Biochemist: Which surface of the target, thioredoxin from Methanohalophilus, does this nanobody cover? Here are the starting sequences.

Target: MSTSEPVTEAINTNLYKVNSLAFEQEVVKAETPVVVDCFAKWCAPCKKMAPMFEEVAAEYENQVKFVIIDLDKSKDIAKQYHVVGIPTLLLFDRGEVKEKLVGNTTKDKLKASIEEVFKIKSE

Nanobody: EVQLVESGGGLVQPGRSLTLSCAASGSISSLDWMGWYRQAPGKQRELVAAISSGGINYADSVKGRFTISRDNAKNSIYLQMNSLRPEDTALYYCARRRNGLYGDTYWGQGTQVTVSS

Co-folded model of the target and the binder:
């Protein structure tokens, strides 16, 4: 197994793609709450959810960081957090998973979960 | 069909303007995500501006100063950079992503922008 470096790619407003090595710094050690979208390129439901995820990410800029990770390339993360289906959203606060949303979700349901779990007031 | 070529970089004084261009070797469409990134020495590559069917996004540090645009007939995107600051000094990359949010990002070679008196 070769050593590789942490990779973080800003892909849109408040939205970052990370590899396994970057996960610790960008998610576990993040200073804000983080929503992690666990996906794979072959996942049609993931692709359908993507535009909504981008919209929500932009709405919570500076309050909640949004991250995507390809579980086909990061099987260690899937194992560590017991992610067995995709899409799965992991809601992290202060380095710990506070909620796991398995399967497709809607914008309203995701925002409600974010606000409840992270104790953020609606605007 | 994946080749991206940036141009328009250079040395300019603070407060001045530059326009960067990025030509794609193949057709681009309004459905493709395209964007500009930059990387200053010792820093991570950061998104500057992006354009897609879902709209236009800017990094906070450039809002109000930079404008991204797309000309599908010329298979090109542009970055108008106004009120340039020394902090904008970086290697600027054009990027293209197909197949939505989860697709791979394809990069150009970069064009250097240096803002200095």
């Amino acid at each position: 197994m070769s050593t590789s470096e942490p990779v973080t790619e800003a892909i849109n407003t408040n939205l970052y793609k990370v590899n396994s090595l970057a996960f610790e710094q960008e998610v576990v050690k993040a200073e804000t709450p983080v929503v992690v979208d666990c996906f794979a390129k072959w996942c049609a439901p993931c692709k359908k959810m993507a535009p909504m995820f981008e919209e929500v990410a932009a709405e919570y800029e500076n309050q909640v960081k949004f991250v995507i990770i390809d579980l086909d390339k990061s099987k260690d993360i899937a194992k560590q957090y017991h992610v067995v289906g995709i899409p799965t959203l992991l809601l992290f606060d202060r380095g710990e998973v506070k909620e796991k949303l398995v399967g497709n979700t809607t914008k309203d349901k995701l925002k409600a979960s974010i606000e409840e779990v992270f104790k953020i007031k609606s605007e | 069909e994946v080749q991206l070529v940036e141009s328009g970089g250079g040395l300019v004084q603070p407060g001045r303007s530059l326009t960067l261009s990025c030509a794609a070797s193949g057709s681009i469409s309004s459905l493709d995500w395209m964007g500009w990134y930059r990387q200053a020495p010792g820093k991570q590559r950061e998104l500057v501006a992006a354009i897609s069917s879902g709209g236009i996004n800017y990094a906070d540090s450039v809002k109000g100063r930079f404008t991204i645009s797309r000309d599908n007939a010329k298979n090109s995107i542009y970055l108008q950079m106004n009120s340039l600051r020394p902090e904008d000094t970086a290697l600027y990359y054009c990027a293209r992503r197909r197949n939505g949010l989860y697709g791979d990002t394809y990069w150009g070679q970069g064009t250097q922008v240096t803002v200095s008196s």

Structural biologist: It covers the target's strand from Glu9 to Asn12, a largely hydrophobic patch around Phe39 and Ile68, and the helical stretch from Cys46 to Ala58. Numbering runs sequentially along each chain, without an antibody scheme. All the structures and outcomes here come from computation, not from experiment.

Biochemist: The first round changes the binder's Thr105 to Ile, in CDR3. What happens?

Structural biologist: That is predicted to weaken binding. Thr105 hydrogen bonds to the target's Glu9. Isoleucine has a similar branched shape but no hydroxyl, so losing that bond is a likely cause, although the variant cannot be placed reliably on the target.

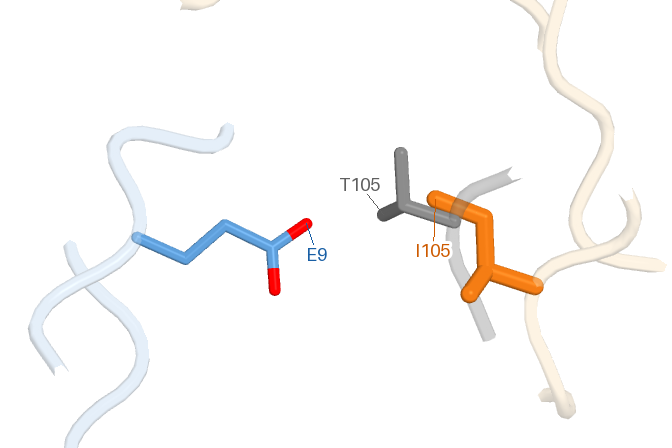
Thr105 to Ile near the target's Glu9, with the old side chain gray, the new one orange and target residues blue. Throughout, dashed lines are the polar contacts of just the one model drawn; only those that persist from model to model count as bonds in the text.

Biochemist: And Thr105 to Arg?

Structural biologist: It is also expected to hurt. Arginine could in principle pair with the target's Glu9, but no dependable arrangement emerges. Both results suggest that a small hydrogen bond donor suits this spot, and Thr105 stays.

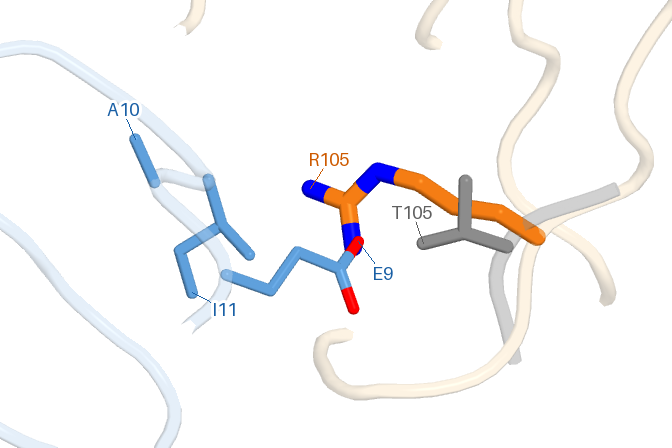
Thr105 to Arg, laid onto the earlier design's pose, beside target residues Glu9, Ala10 and Ile11.

Biochemist: What about Leu101 to Val, in the same loop?

Structural biologist: This substitution is predicted to strengthen binding. Leucine rests against the target's Ile11, Leu15, Ala50, Glu54 and Ile68, while valine keeps Ile11, Glu54 and Ile68. Shedding contacts does not itself explain a gain, but the shorter hydrophobic side chain may fit more comfortably between strand and helix. The Val101 variant becomes the best design so far.

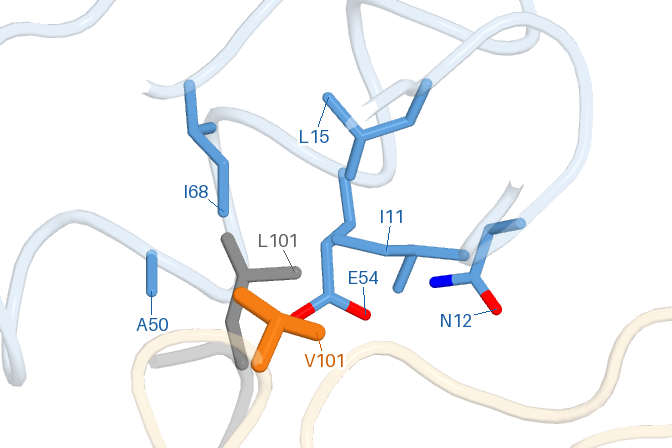
Leu101 to Val among target residues Ile11, Leu15, Ala50, Glu54 and Ile68.

Biochemist: Building on that, how does the binder's Gly54 to Asp fare in CDR2?

Structural biologist: It is expected to hurt badly. The glycine only grazes the target's Pro51, Glu54 and Glu55. There is no trustworthy model of the aspartate complex, but adding bulk and negative charge beside those glutamates is plausibly unfavorable.

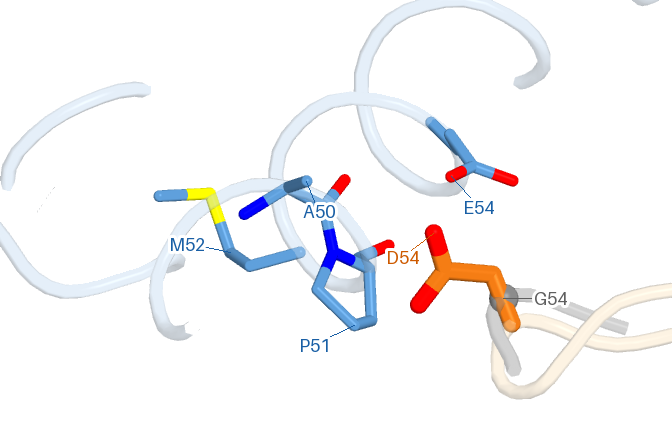
Binder Gly54 to Asp, laid onto the earlier design's pose, near the target's Ala50, Pro51 and Glu54.

Biochemist: Back in CDR3, what does Tyr102 to Ile do?

Structural biologist: Binding is predicted to weaken sharply. Tyr102 nestles against the target's Asp37, Phe39, Cys46, Lys47, Ala50 and Ile68, hydrogen bonding to Asp37 and the backbone of Cys46. Isoleucine lacks the ring's reach and the hydroxyl, which probably explains why the variant finds no convincing position.

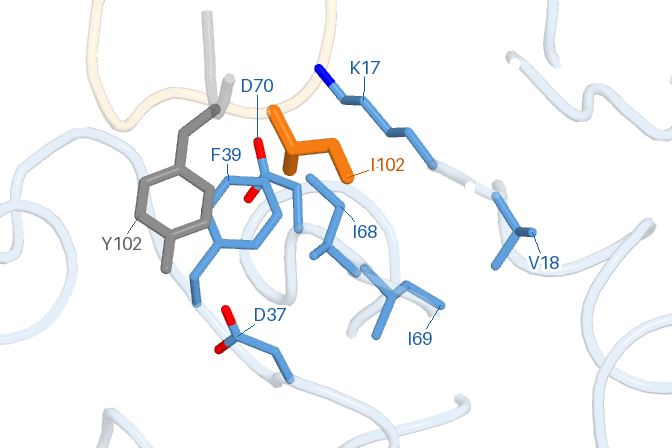
Tyr102 to Ile, laid onto the earlier design's pose, with target residues including Asp37, Phe39 and Ile68.

Biochemist: How about Arg97 to Phe, at the start of CDR3?

Structural biologist: That is expected to hurt a great deal. Arg97 forms a salt bridge with the target's Glu9, and an uncharged aromatic ring cannot replace that pairing. Where the variant would sit is uncertain.

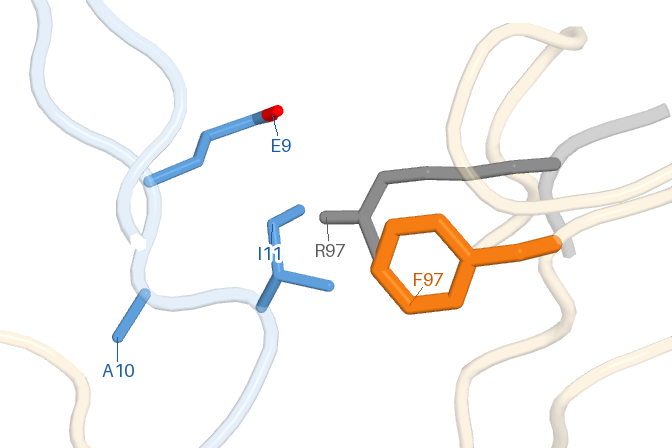
Arg97 to Phe beside the target's Glu9, Ala10 and Ile11.

Biochemist: And Arg97 to Leu?

Structural biologist: It too is predicted to weaken binding greatly, again without a reliable complex. Leucine is smaller than phenylalanine but equally unable to pair with the target's Glu9, so the missing charge looks like the shared problem. Arg97 stays.

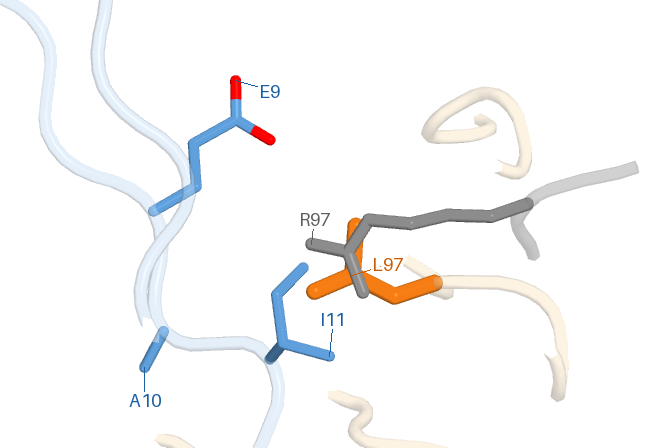
Arg97 to Leu beside the target's Glu9, Ala10 and Ile11.

Biochemist: What comes of Ser52 to Tyr, in CDR2?

Structural biologist: The substitution is expected to hurt. Serine hydrogen bonds to the target's Glu54, whereas tyrosine merely brushes the target's Asn12. The binder's Trp33 and Asn57 also lose their packing against the target's Ile11 and Asn12, respectively, so the large ring may be displacing its neighbors.

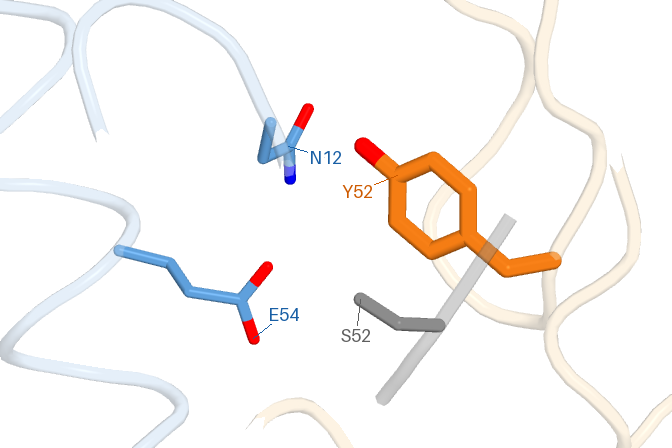
Ser52 to Tyr with target residues Asn12 and Glu54.

Biochemist: Suppose the substitution is the binder's Gly54 to Ala.

Structural biologist: Predicted binding is essentially unchanged. The added methyl group settles against the target's Glu54, which glycine hardly reaches. A small neutral side chain seems tolerated but brings no clear benefit, so the best design so far keeps glycine.

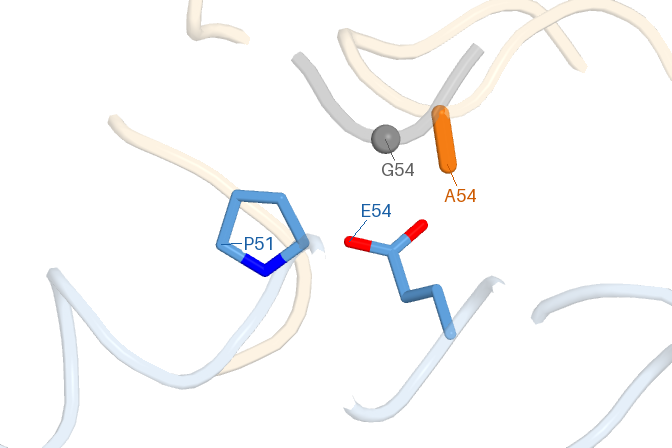
Binder Gly54 to Ala near the target's Pro51 and Glu54.

Biochemist: CDR3 has a glycine too. What about Gly103 to Tyr?

Structural biologist: That is predicted to weaken binding. The glycine backbone hydrogen bonds to the target's Lys17. Tyrosine trades this for a hydrogen bond to the backbone of the target's Lys41 and contact with Lys47. The new contacts apparently do not compensate, perhaps because glycine permits a loop shape that tyrosine disfavors.

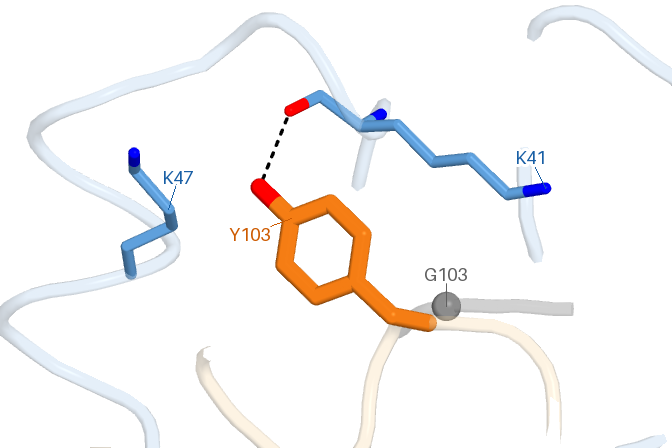
Gly103 to Tyr with target residues Lys41 and Lys47.

Biochemist: How does the round with the binder's Gly54 to Glu turn out?

Structural biologist: It is expected to hurt severely. Glycine's light touch on the target helix gives way to a complex that cannot be modelled with confidence. With alanine tolerated and both acidic residues disfavored, repulsion from the target's Glu54 and Glu55 is a reasonable inference, though size could also matter.

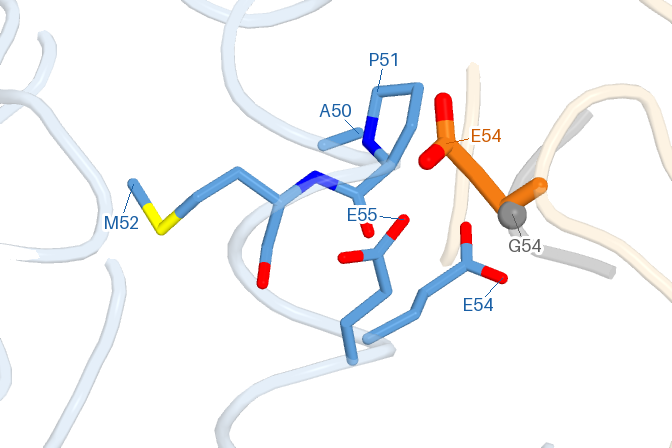
Binder Gly54 to Glu, laid onto the earlier design's pose, near the target's Pro51, Glu54 and Glu55.

Biochemist: And Asp104 to Tyr, in CDR3?

Structural biologist: Much weaker binding is predicted. In the best design so far, Asp104 forms salt bridges with the target's Lys41 and Lys73. Tyrosine removes the negative charge that suits those lysines, which may be why the variant has no well-defined placement.

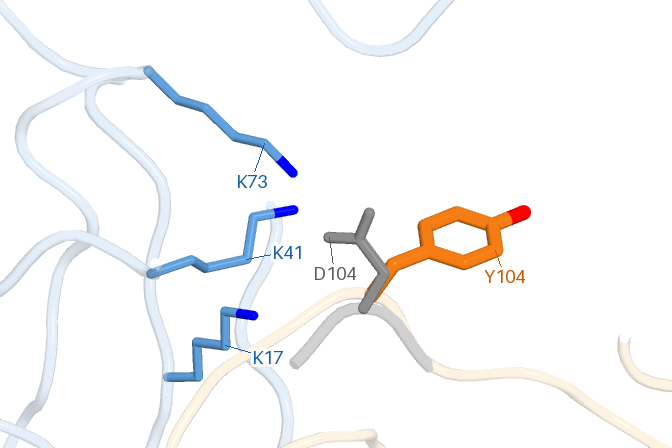
Asp104 to Tyr, laid onto the earlier design's pose, with the target's Lys17, Lys41 and Lys73.

Biochemist: What does Ser53 to Lys do in CDR2?

Structural biologist: It is expected to help. Serine scarcely reaches the target's Pro51, while lysine lies against it. Elsewhere, the binder's Arg97 gains a hydrogen bond to the backbone of the target's Ile11, and the binder's Asn57 loses packing with the target's Asn12 and a hydrogen bond to Thr13. Positive charge may suit the acidic helix nearby, though no new salt bridge appears. Lys53 joins Val101 in the best design so far.

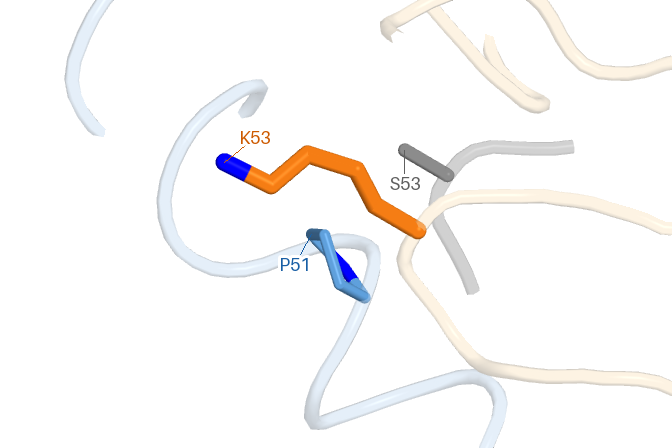
Ser53 to Lys beside the target's Pro51.

Biochemist: With Lys53 present, what about Val101 to Leu, restoring the original residue?

Structural biologist: The reversal is predicted to weaken binding greatly. Leucine keeps valine's contacts with the target's Ile11 and Glu54 and adds Leu15 and Ala50. The binder's Tyr37 gains packing against the target's Ala10, but the binder's Trp33 loses its hydrogen bond to the target's Asn12. The longer side chain may shift the fit, so touching more of the target need not be an advantage. Val101 stays.

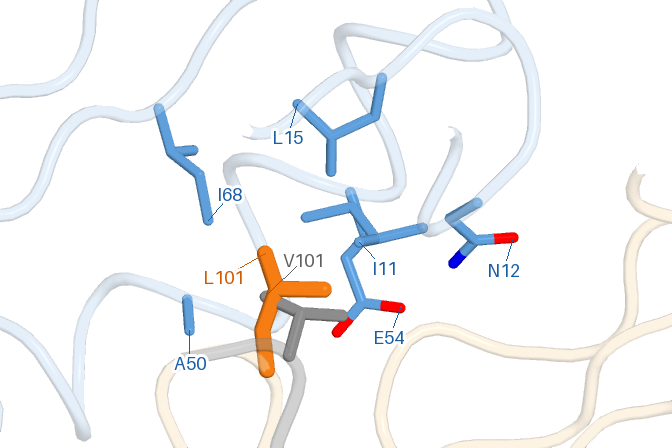
Val101 to Leu among target residues Ile11, Asn12, Leu15, Ala50 and Glu54.

Biochemist: How does Asn57 to Lys fare, in CDR2?

Structural biologist: That is expected to hurt considerably. Asparagine sits against the target's Thr13, whereas lysine only skims Asn12 and Thr13. The binder's Trp107 gains contact with the target's Glu9, but its Trp33 and Ser52 lose their hydrogen bonds to the target's Asn12 and Glu54, and its Lys53 leaves the target's Pro51. The disturbance seems to spread across CDR1 and CDR2.

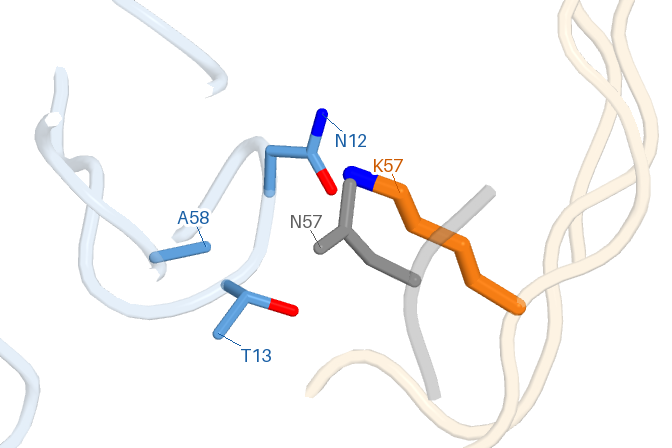
Asn57 to Lys with the target's Asn12, Thr13 and Ala58.

Biochemist: What about Arg97 to Pro?

Structural biologist: Binding is predicted to weaken steeply. Here Arg97 pairs with the target's Glu9, leans on Ile11 and hydrogen bonds to the Ile11 backbone. Proline can supply neither polar interaction and may distort the loop. As with phenylalanine and leucine, no credible binding arrangement emerges.

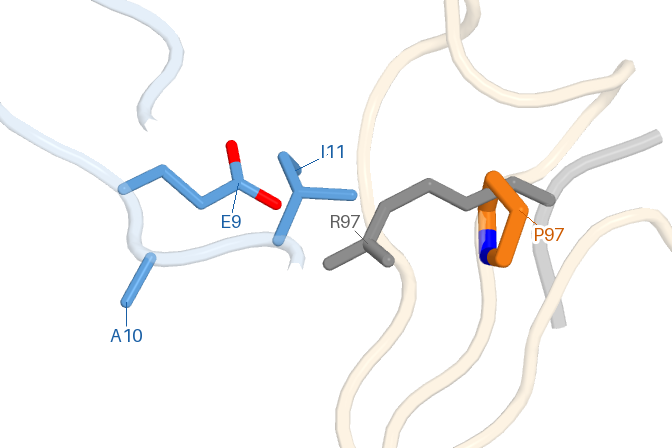
Arg97 to Pro beside the target's Glu9, Ala10 and Ile11.

Biochemist: In CDR1, what happens with Trp33 to Gln?

Structural biologist: It is predicted to strengthen binding. Tryptophan hydrogen bonds to the target's Ile11 backbone and to Asn12. Glutamine keeps the backbone bond, while the binder's Asn57 picks up a bond to Asn12. A slimmer polar side chain may let its neighbors settle better along the strand. Gln33 is carried forward.

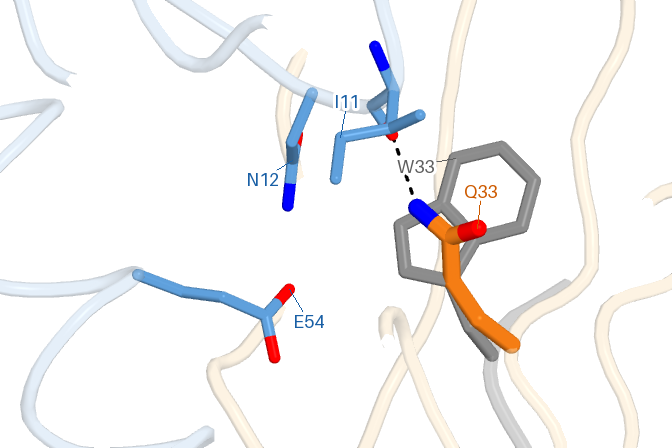
Trp33 to Gln with target residues Ile11, Asn12 and Glu54.

Biochemist: And Tyr102 to Ala?

Structural biologist: That is expected to hurt heavily. A methyl group cannot fill the tyrosine's space against the target's Phe39 and Ile68 or hydrogen bond to Asp37. The variant's position is unresolved, but together with isoleucine it suggests that the ring, the hydroxyl or both are needed.

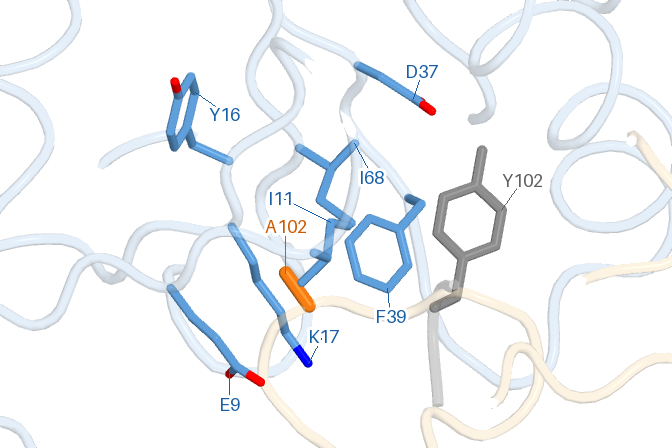
Tyr102 to Ala, laid onto the earlier design's pose, with target residues including Asp37, Phe39 and Ile68.

Biochemist: Which design comes out best overall?

Structural biologist: The one combining Leu101 to Val, Ser53 to Lys and Trp33 to Gln. It is predicted to bind far more strongly than the starting nanobody, and its interface is modelled with confidence.

Its sequence is: EVQLVESGGGLVQPGRSLTLSCAASGSISSLDQMGWYRQAPGKQRELVAAISKGGINYADSVKGRFTISRDNAKNSIYLQMNSLRPEDTALYYCARRRNGVYGDTYWGQGTQVTVSS

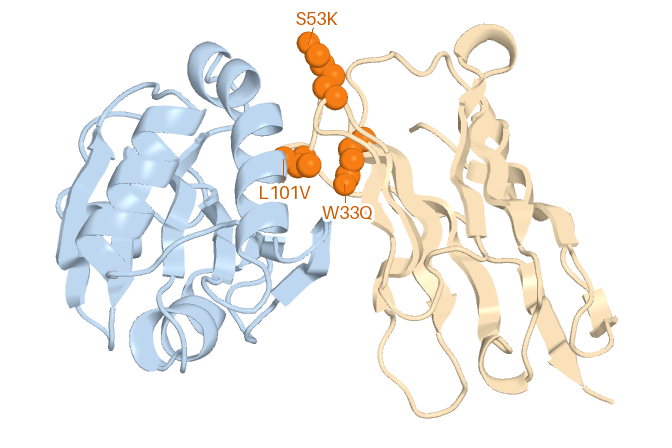
The whole final complex, with the target pale blue, the binder pale orange and the side chains that differ from the start as orange spheres.

Biochemist: So what does this target want from a binder?

Structural biologist: The predictions favor an interface carried by CDR3: tyrosine at 102 against the target's Asp37, Phe39 and Ile68, arginine at 97 for its Glu9, and aspartate at 104 for its Lys41 and Lys73. Around these, they favor compact valine at 101, glycine at 103 and threonine's hydroxyl at 105.

In the other loops, they prefer modest polar side chains, with the binder's Gln33 and Asn57 along the target's Ile11 to Thr13 and the binder's Ser52 at the target's Glu54, plus a lysine at 53 that reaches the target's Pro51. Binder position 54 does best small and neutral. The predictions argue against acidic residues there, tyrosine at 52 or 103, lysine at 57, leucine at 101, shrinking Tyr102, and removing the charge at 97 or 104.